Target, a transposase zinc-ribbon domain-containing protein from Halodesulfurarchaeum: MVSMAHSESRCTPIPAENASCLDRIREARWPDGVRCPYCSSSFTIKKGTSRKETQRYQCQNCDRGFTDLTGTVFENHQLSVSEMCYIVTQTDSESITSIASDLDRSYKTVLNFVHDLRSAAGSDSPALSDLVG

Starting design, a 90-residue minibinder: QSNFKKFAFVYLLIYYFAPRSGEEREEKKNLSKEEKREAFERIMKVYREIAAKYPGDDEAVERAFNAELREAVARIMEEVFERARRRRRQ

The predicted pose of the binder on its target:
């Protein structure tokens, strides 16, 4: 009997899992370890995960709670981190309707996030790709 | 590894939007639409320059982003905040 896993491609798409996206975000945000986004202290503890699988923290210096996403445009959306990353990477080449279809999400859900991206970037442009080039 | 450039744009958004202190969070609230646009365009220019240095070498681009983009964003944002503070005091 021969069983072969021959379809494994070296060209791997962007990770679809929240954990992979969050690991990369955390590394980018805090390369030298987690720091409180309010007081910059490194004295933090982990407090479990949120429903979106983001890590929660408590700062031991200022006692404020925060997450991997606190203060970012990714905060406070119904979309998962993986879905939001997908939207960001696809706005150059796909319409909001197409992205919503790809994610099996409503047009309004995707539009609301894209609107927040545009607002934070100071743009009223209909596509985020106009900002990226 | 082929998708790193797409994911690097997500990193840029994190660097641009993530406050490093409560003071920075307040300063971002006070930026005008035009000041936000200027900051974002300057940061995008740095991102493009870094990405262009290492075509096909995703690990090098990631290292450069972690070492260079973060510091450039901090410098750009402080300049933008200082100009915004001067605008509000005139």
């Amino acid at each position: 009997m021969v069983s072969m896993a021959h379809s494994e491609s070296r060209c791997t798409p962007i990770p679809a899992e929240n954990a992979s996206c969050l690991d990369r975000i955390r590394e980018a945000r805090w390369p030298d370890g987690v720091r409180c986004p309010y007081c910059s202290s490194s004295f933090t503890i982990k407090k479990g995960t949120s429903r979106k699988e983001t890590q929660r923290y408590q700062c031991q210096n200022c006692d404020r709670g925060f997450t991997d996403l606190t203060g970012t445009v990714f905060e406070n959306h119904q979309l998962s981190v993986s879905e939001m990353c997908y939207i960001v990477t696809q706005t150059d080449s796909e319409s909001i309707t197409s992205i919503a279809s790809d994610l099996d999400r409503s047009y309004k859900t995707v539009l609301n996030f894209v609107h927040d991206l545009r607002s934070a970037a100071g743009s009223d442009s209909p596509a985020l790709s106009d900002l990226v080039g | 590894q082929s998708n790193f450039k797409k994911f690097a744009f997500v990193y840029l958004l994190i660097y641009y939007f993530a406050p490093r202190s409560g003071e920075e969070r307040e300063e971002k609230k006070n930026l005008s639409k035009e000041e936000k646009r200027e900051a974002f365009e300057r940061i995008m220019k740095v991102y493009r320059e870094i990405a262009a240095k290492y075509p096909g070498d995703d690990e090098a681009v990631e290292r450069a982003f972690n070492a260079e983009l973060r510091e450039a964003v901090a410098r750009i944002m402080e300049e933008v905040f200082e100009r915004a503070r001067r605008r509000r005091r005139q």

The site centers on a largely hydrophobic patch of the target, including Ile25, Ala28, Phe74, Cys85 and Val88, against which the binder lays helix 1. The following binder loop forms backbone hydrogen bonds along target Pro37 to Ser40, while helix 3 meets the target's C-terminal segment. All structures and outcomes here are computed, and none has been confirmed by experiment. Each trial mutates the baseline, the best design so far.

Trial 1 combines F9G and S21H. Binder Phe9 in helix 1 rests against target Val88, Leu128 and Val132, and binder Ser21 in the loop pairs its backbone with target Pro37. Introduced together, the mutations are predicted to impair binding, and they are dropped. No reliable pose emerges. Glycine may both uncover the hydrophobic surface and destabilize the helix, though His21 could also contribute.

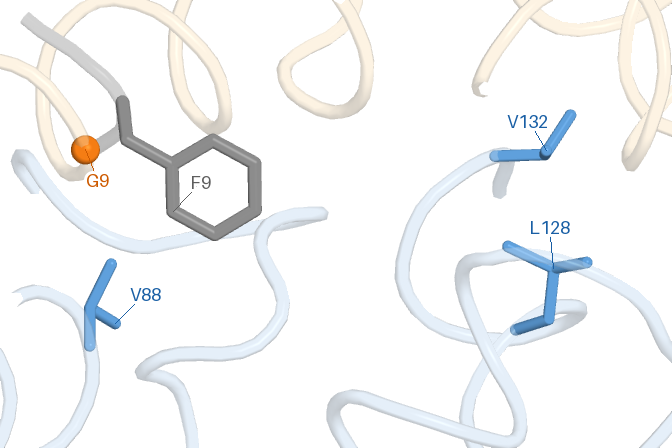
F9G beside target Val88, Leu128 and Val132, with the old side chain in gray, the new residue in orange and the target in blue. Dashes in these pictures mark polar contacts in a single prediction; the description keeps to bonds found in a majority of the models.

Trial 2 replaces the same phenylalanine through F9K and adds K28F in helix 2, where Lys28 has no stable target contact. The variant's predicted grip tightens, and it becomes the baseline. Lys9 still touches target Val88 and forms a salt bridge with target Asp92, whereas Phe28 only grazes target Ala120. Binder Glu62 also gains a salt bridge to target Arg24. Lysine plausibly suits position 9 by combining a nonpolar stem with a charged tip, although neither mutation is tested alone.

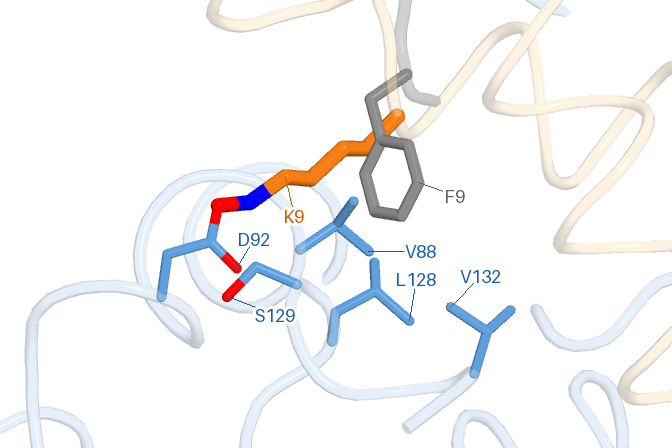
F9K with target Val88, Asp92 and Leu128.

Trial 3 introduces F40D and R70E. Phe40 in helix 3 contacts target Ala121 and Leu131, while Arg70 in helix 4 touches target Pro31 and hydrogen-bonds to the backbone of target Ala28. In the model, the variant looks like a far worse binder than the baseline and is set aside. Its placement is uncertain, but a carboxylate is a poor substitute for either a hydrophobic ring or a hydrogen-bond donor, so both changes may hurt.

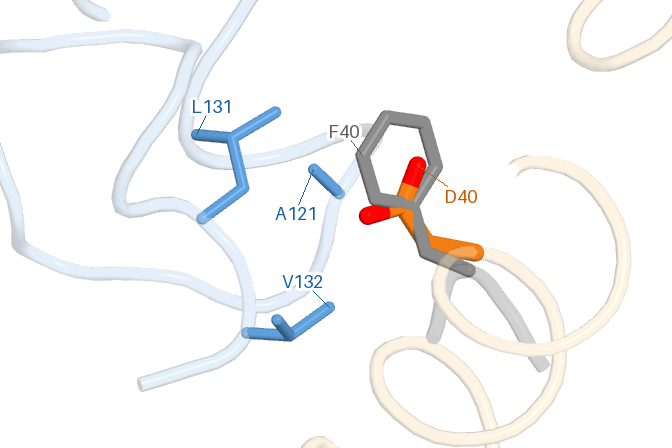
F40D, drawn on the baseline pose, with target Ala121 and Leu131.

Trial 4 pairs Y16D with R20Y. Tyr16 in helix 1 hydrogen-bonds to the backbone of target Ala120, and the backbone of binder loop residue Arg20 bonds to target Ser40. The pair is expected to leave the binder much less able to bind, and is not kept. No dependable pose shows why, though aspartate probably cannot reproduce the tyrosine's bond.

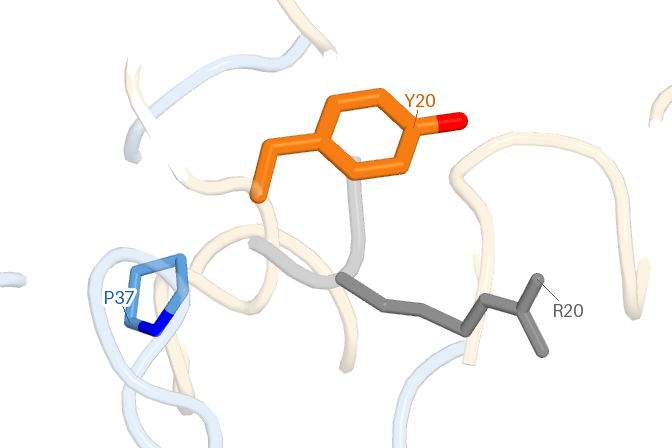
R20Y, drawn on the baseline pose, with target Pro37.

Trial 5 makes the single mutation K6Y in helix 1, where Lys6 lies against target Thr89. In this binder, K6Y improves predicted binding and is carried forward. Tyr6 retains that contact and reaches target Ile14, while binder Val10 regains contact with target Ile25 and Phe74. The broad ring likely covers more nonpolar surface and helps seat the helix.

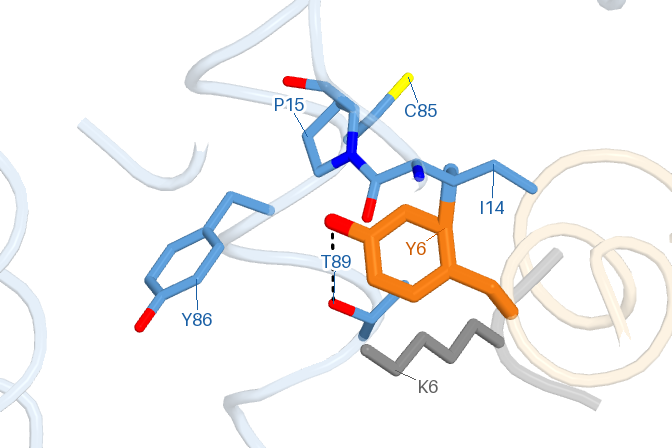
K6Y with target Ile14, Pro15 and Thr89.

Trial 6 tests N3I and Y6M. Binder Asn3, just before helix 1, touches target Ile14, and Tyr6 spans target Ile14 and Thr89. The modelled grip loosens sharply, so the baseline stands. The variant cannot be placed with confidence. Flexible methionine may be a poor stand-in for the ring, but Ile3 may share the blame.

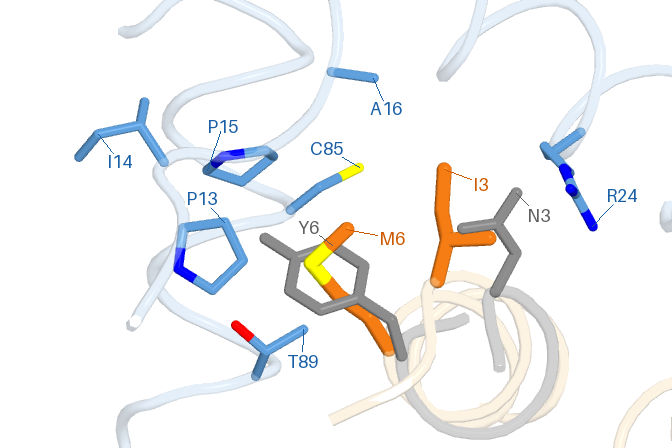
Y6M and N3I with target Ile14, Ala16 and Thr89.

Trial 7 is Y16F alone, at the tyrosine that both leans on target Ala120 and hydrogen-bonds to its backbone. The computed variant looks like a much worse binder than the baseline, and Tyr16 stays. No trustworthy pose is found. Because only the hydroxyl is removed, its hydrogen bond is probably an important anchor.

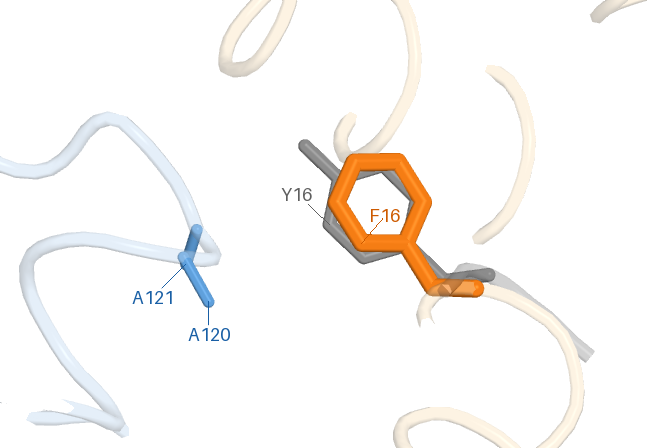
Y16F with target Ala120 and Ala121.

Trial 8 joins Y6H to R48K. Tyr6 contacts target Ile14 and Thr89, and Arg48 in helix 3 just brushes target Asp130. The mutations are predicted to leave the binder far less able to bind, and both are discarded. Lys48 settles against target Asp130, but His6 holds no persistent contact, and the backbone bond from binder Gly22 to target Tyr38 is among several other losses. The smaller, more polar ring may fail to hold helix 1 in place, although its effect is not isolated.

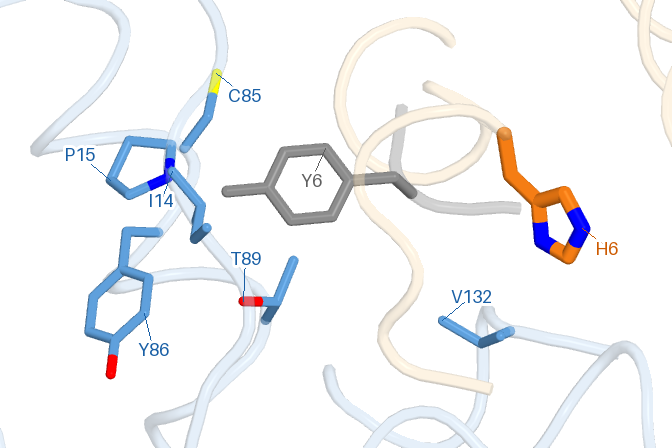
Y6H with target Ile14, Pro15 and Thr89.

Trial 9 places K9R and Y11Q in helix 1. Lys9 touches target Val88 and Leu131 and pairs with target Asp92; Tyr11 rests on target Arg24 and Ala28, hydrogen-bonding to the former. Together the mutations impair modelled binding and are not retained. Arg9 keeps the salt bridge but trades its nonpolar partners for target Val132, and Gln11 scarcely reaches the tyrosine's former neighbors. Preserving the charge pair apparently does not make up for the lost packing and hydrogen bond.

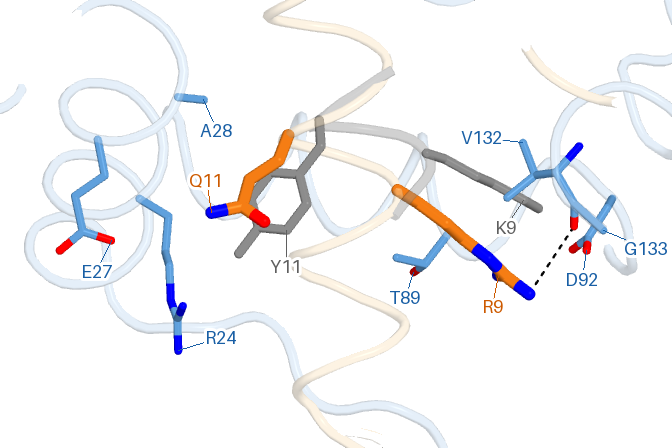
K9R and Y11Q with target Arg24, Ala28, Asp92 and Val132.

Trial 10 applies S21Q to the loop serine whose backbone pairs with target Pro37. The predicted grip loosens greatly, and serine remains. No reliable pose results, and a backbone contact does not by itself explain a side-chain preference. Like the histidine tried earlier, glutamine may be too bulky here.

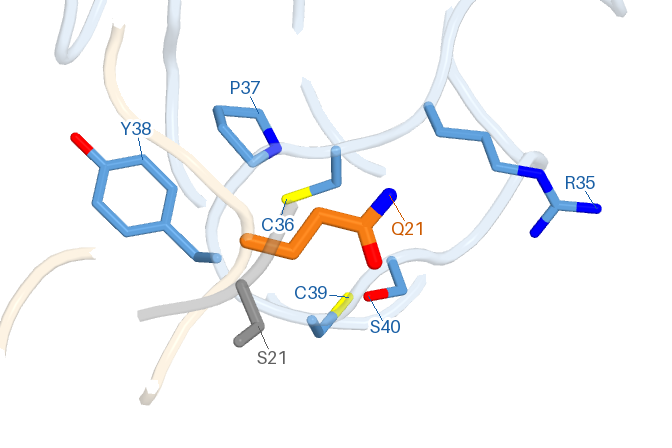
S21Q, drawn on the baseline pose, with target Pro37, Tyr38 and Ser40.

Trial 11 makes P19G in the same loop, where Pro19 sits against target Gly71. By prediction, this looks like a far worse binder than the baseline, which is unchanged. The variant's contacts are uncertain. Proline's rigidity may hold the loop ready for backbone pairing, whereas glycine frees it and removes the ring's contact surface.

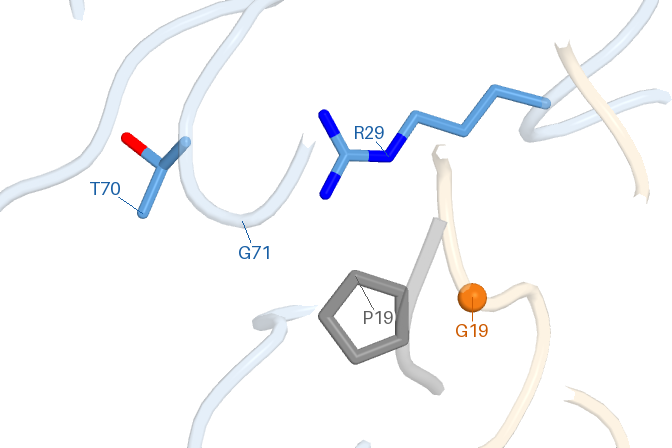
P19G with target Arg29, Thr70 and Gly71.

Trial 12 introduces V10W in helix 1, where Val10 nestles among target Ile25, Phe74, Cys85 and Val88. The mutation is expected to leave the binder much less able to bind, and is rejected. No convincing pose forms, most likely because tryptophan overfills a pocket that accommodates valine.

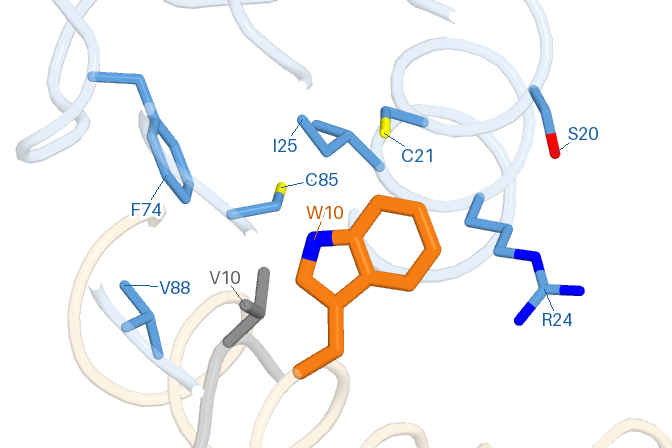
V10W with target Ile25, Phe74, Cys85 and Val88.

Trial 13 alters helix 3 with Y47M and R48H. Tyr47 lies against target Leu131 and Val132, and Arg48 lightly touches target Asp130. In this binder the pair severely impairs predicted binding and is dropped. Met47 has no lasting contact and His48 only skims target Val132. The pose shifts, adding two hydrogen bonds but separating binder Phe7 from target Cys21 and Arg24, and binder Val10 from target Ile25. This part of helix 3 may therefore help position helix 1.

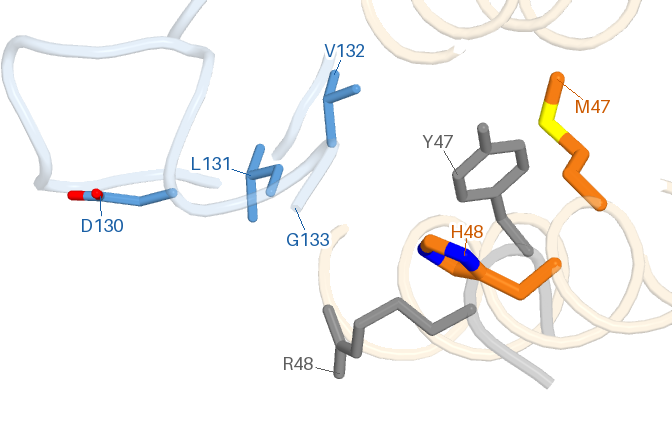
Y47M and R48H with target Asp130, Leu131 and Val132.

Trial 14 combines K5V and P19S. Lys5 in helix 1 contacts target Val132, and Pro19 contacts target Gly71. The computed grip slackens markedly, and neither mutation is kept. As with P19G, no secure pose is found, which fits a preference for proline, although Val5 may add to the loss.

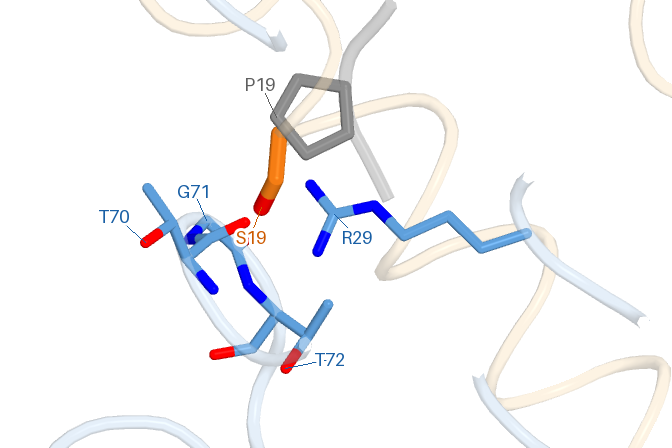
P19S, drawn on the baseline pose, with target Arg29 and Gly71.

Trial 15 tests F17T and K36R. Phe17, at the end of helix 1, touches target Thr72, Val73 and Ala120, while Lys36 in helix 3 only grazes target Ser119 through Gly122. In the model the variant looks like a better binder than the baseline, and replaces it. Thr17 hydrogen-bonds to the backbone of target Val73, and Arg36 bonds to that of target Ser119 while resting on Ala120. Binder Leu13 gains target Phe74, though binder Tyr47 loses target Val132. Engaging the target's backbone may be worth more than the phenyl ring's packing, but the credit cannot be divided between the mutations.

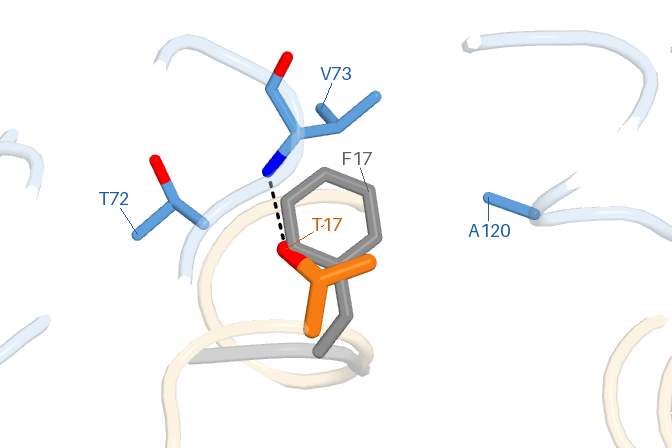
F17T with target Thr72, Val73 and Ala120.

Trial 16 pairs F4W with K33S. Phe4 in helix 1 has no stable target contact, and Lys33 in helix 3 touches target Gly122 and forms a salt bridge with target Asp124. The mutations are predicted to leave the binder about as able to bind, so the baseline stands. Trp4 also stays clear of the target, Ser33 merely brushes target Gly122, and binder Leu13 picks up target Val73. The lost salt bridge may matter little, unless the other changes compensate.

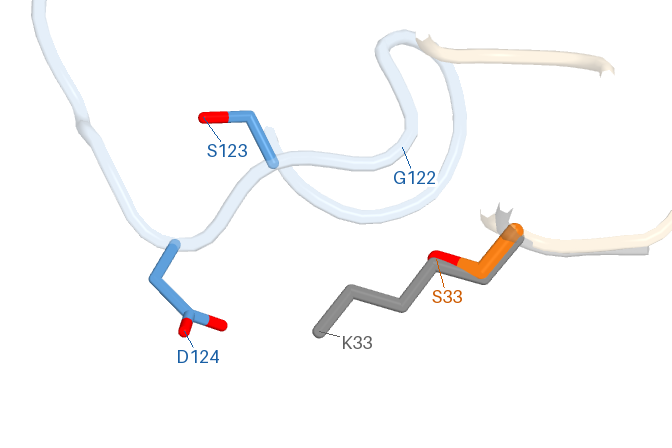
K33S with target Gly122, Ser123 and Asp124.

The best design carries K6Y, F9K, F17T, K28F and K36R, has a confidently modelled interface, and is predicted to bind far better than the start: QSNFKYFAKVYLLIYYTAPRSGEEREEFKNLSKEERREAFERIMKVYREIAAKYPGDDEAVERAFNAELREAVARIMEEVFERARRRRRQ

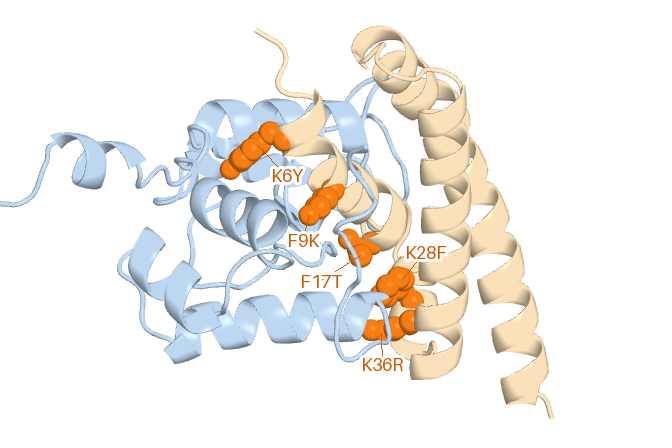
The final complex, with the target in pale blue, the binder in pale orange and the mutated side chains as orange spheres.

The predictions favor a binder whose helix 1 fits the hydrophobic patch closely, with a compact Val10 flanked by binder Phe7, Leu13 and Ile14. Around that core they favor side chains that combine packing with a polar bond: Tyr6, which in the final model also bonds to the backbone of target Ala16, Lys9 facing target Asp92, and Tyr16 with its hydroxyl on target Ala120. Paired mutations support Lys9 and likewise suggest the backbone-binding Thr17 and Arg36, along with aromatic rings at binder positions 11, 40 and 47. The binder loop fares best with rigid Pro19 and small Ser21. The changes to avoid are bulk at position 10 or 21, a more flexible position 19, loss of the Tyr16 hydroxyl and, probably, acidic residues against nonpolar target surface.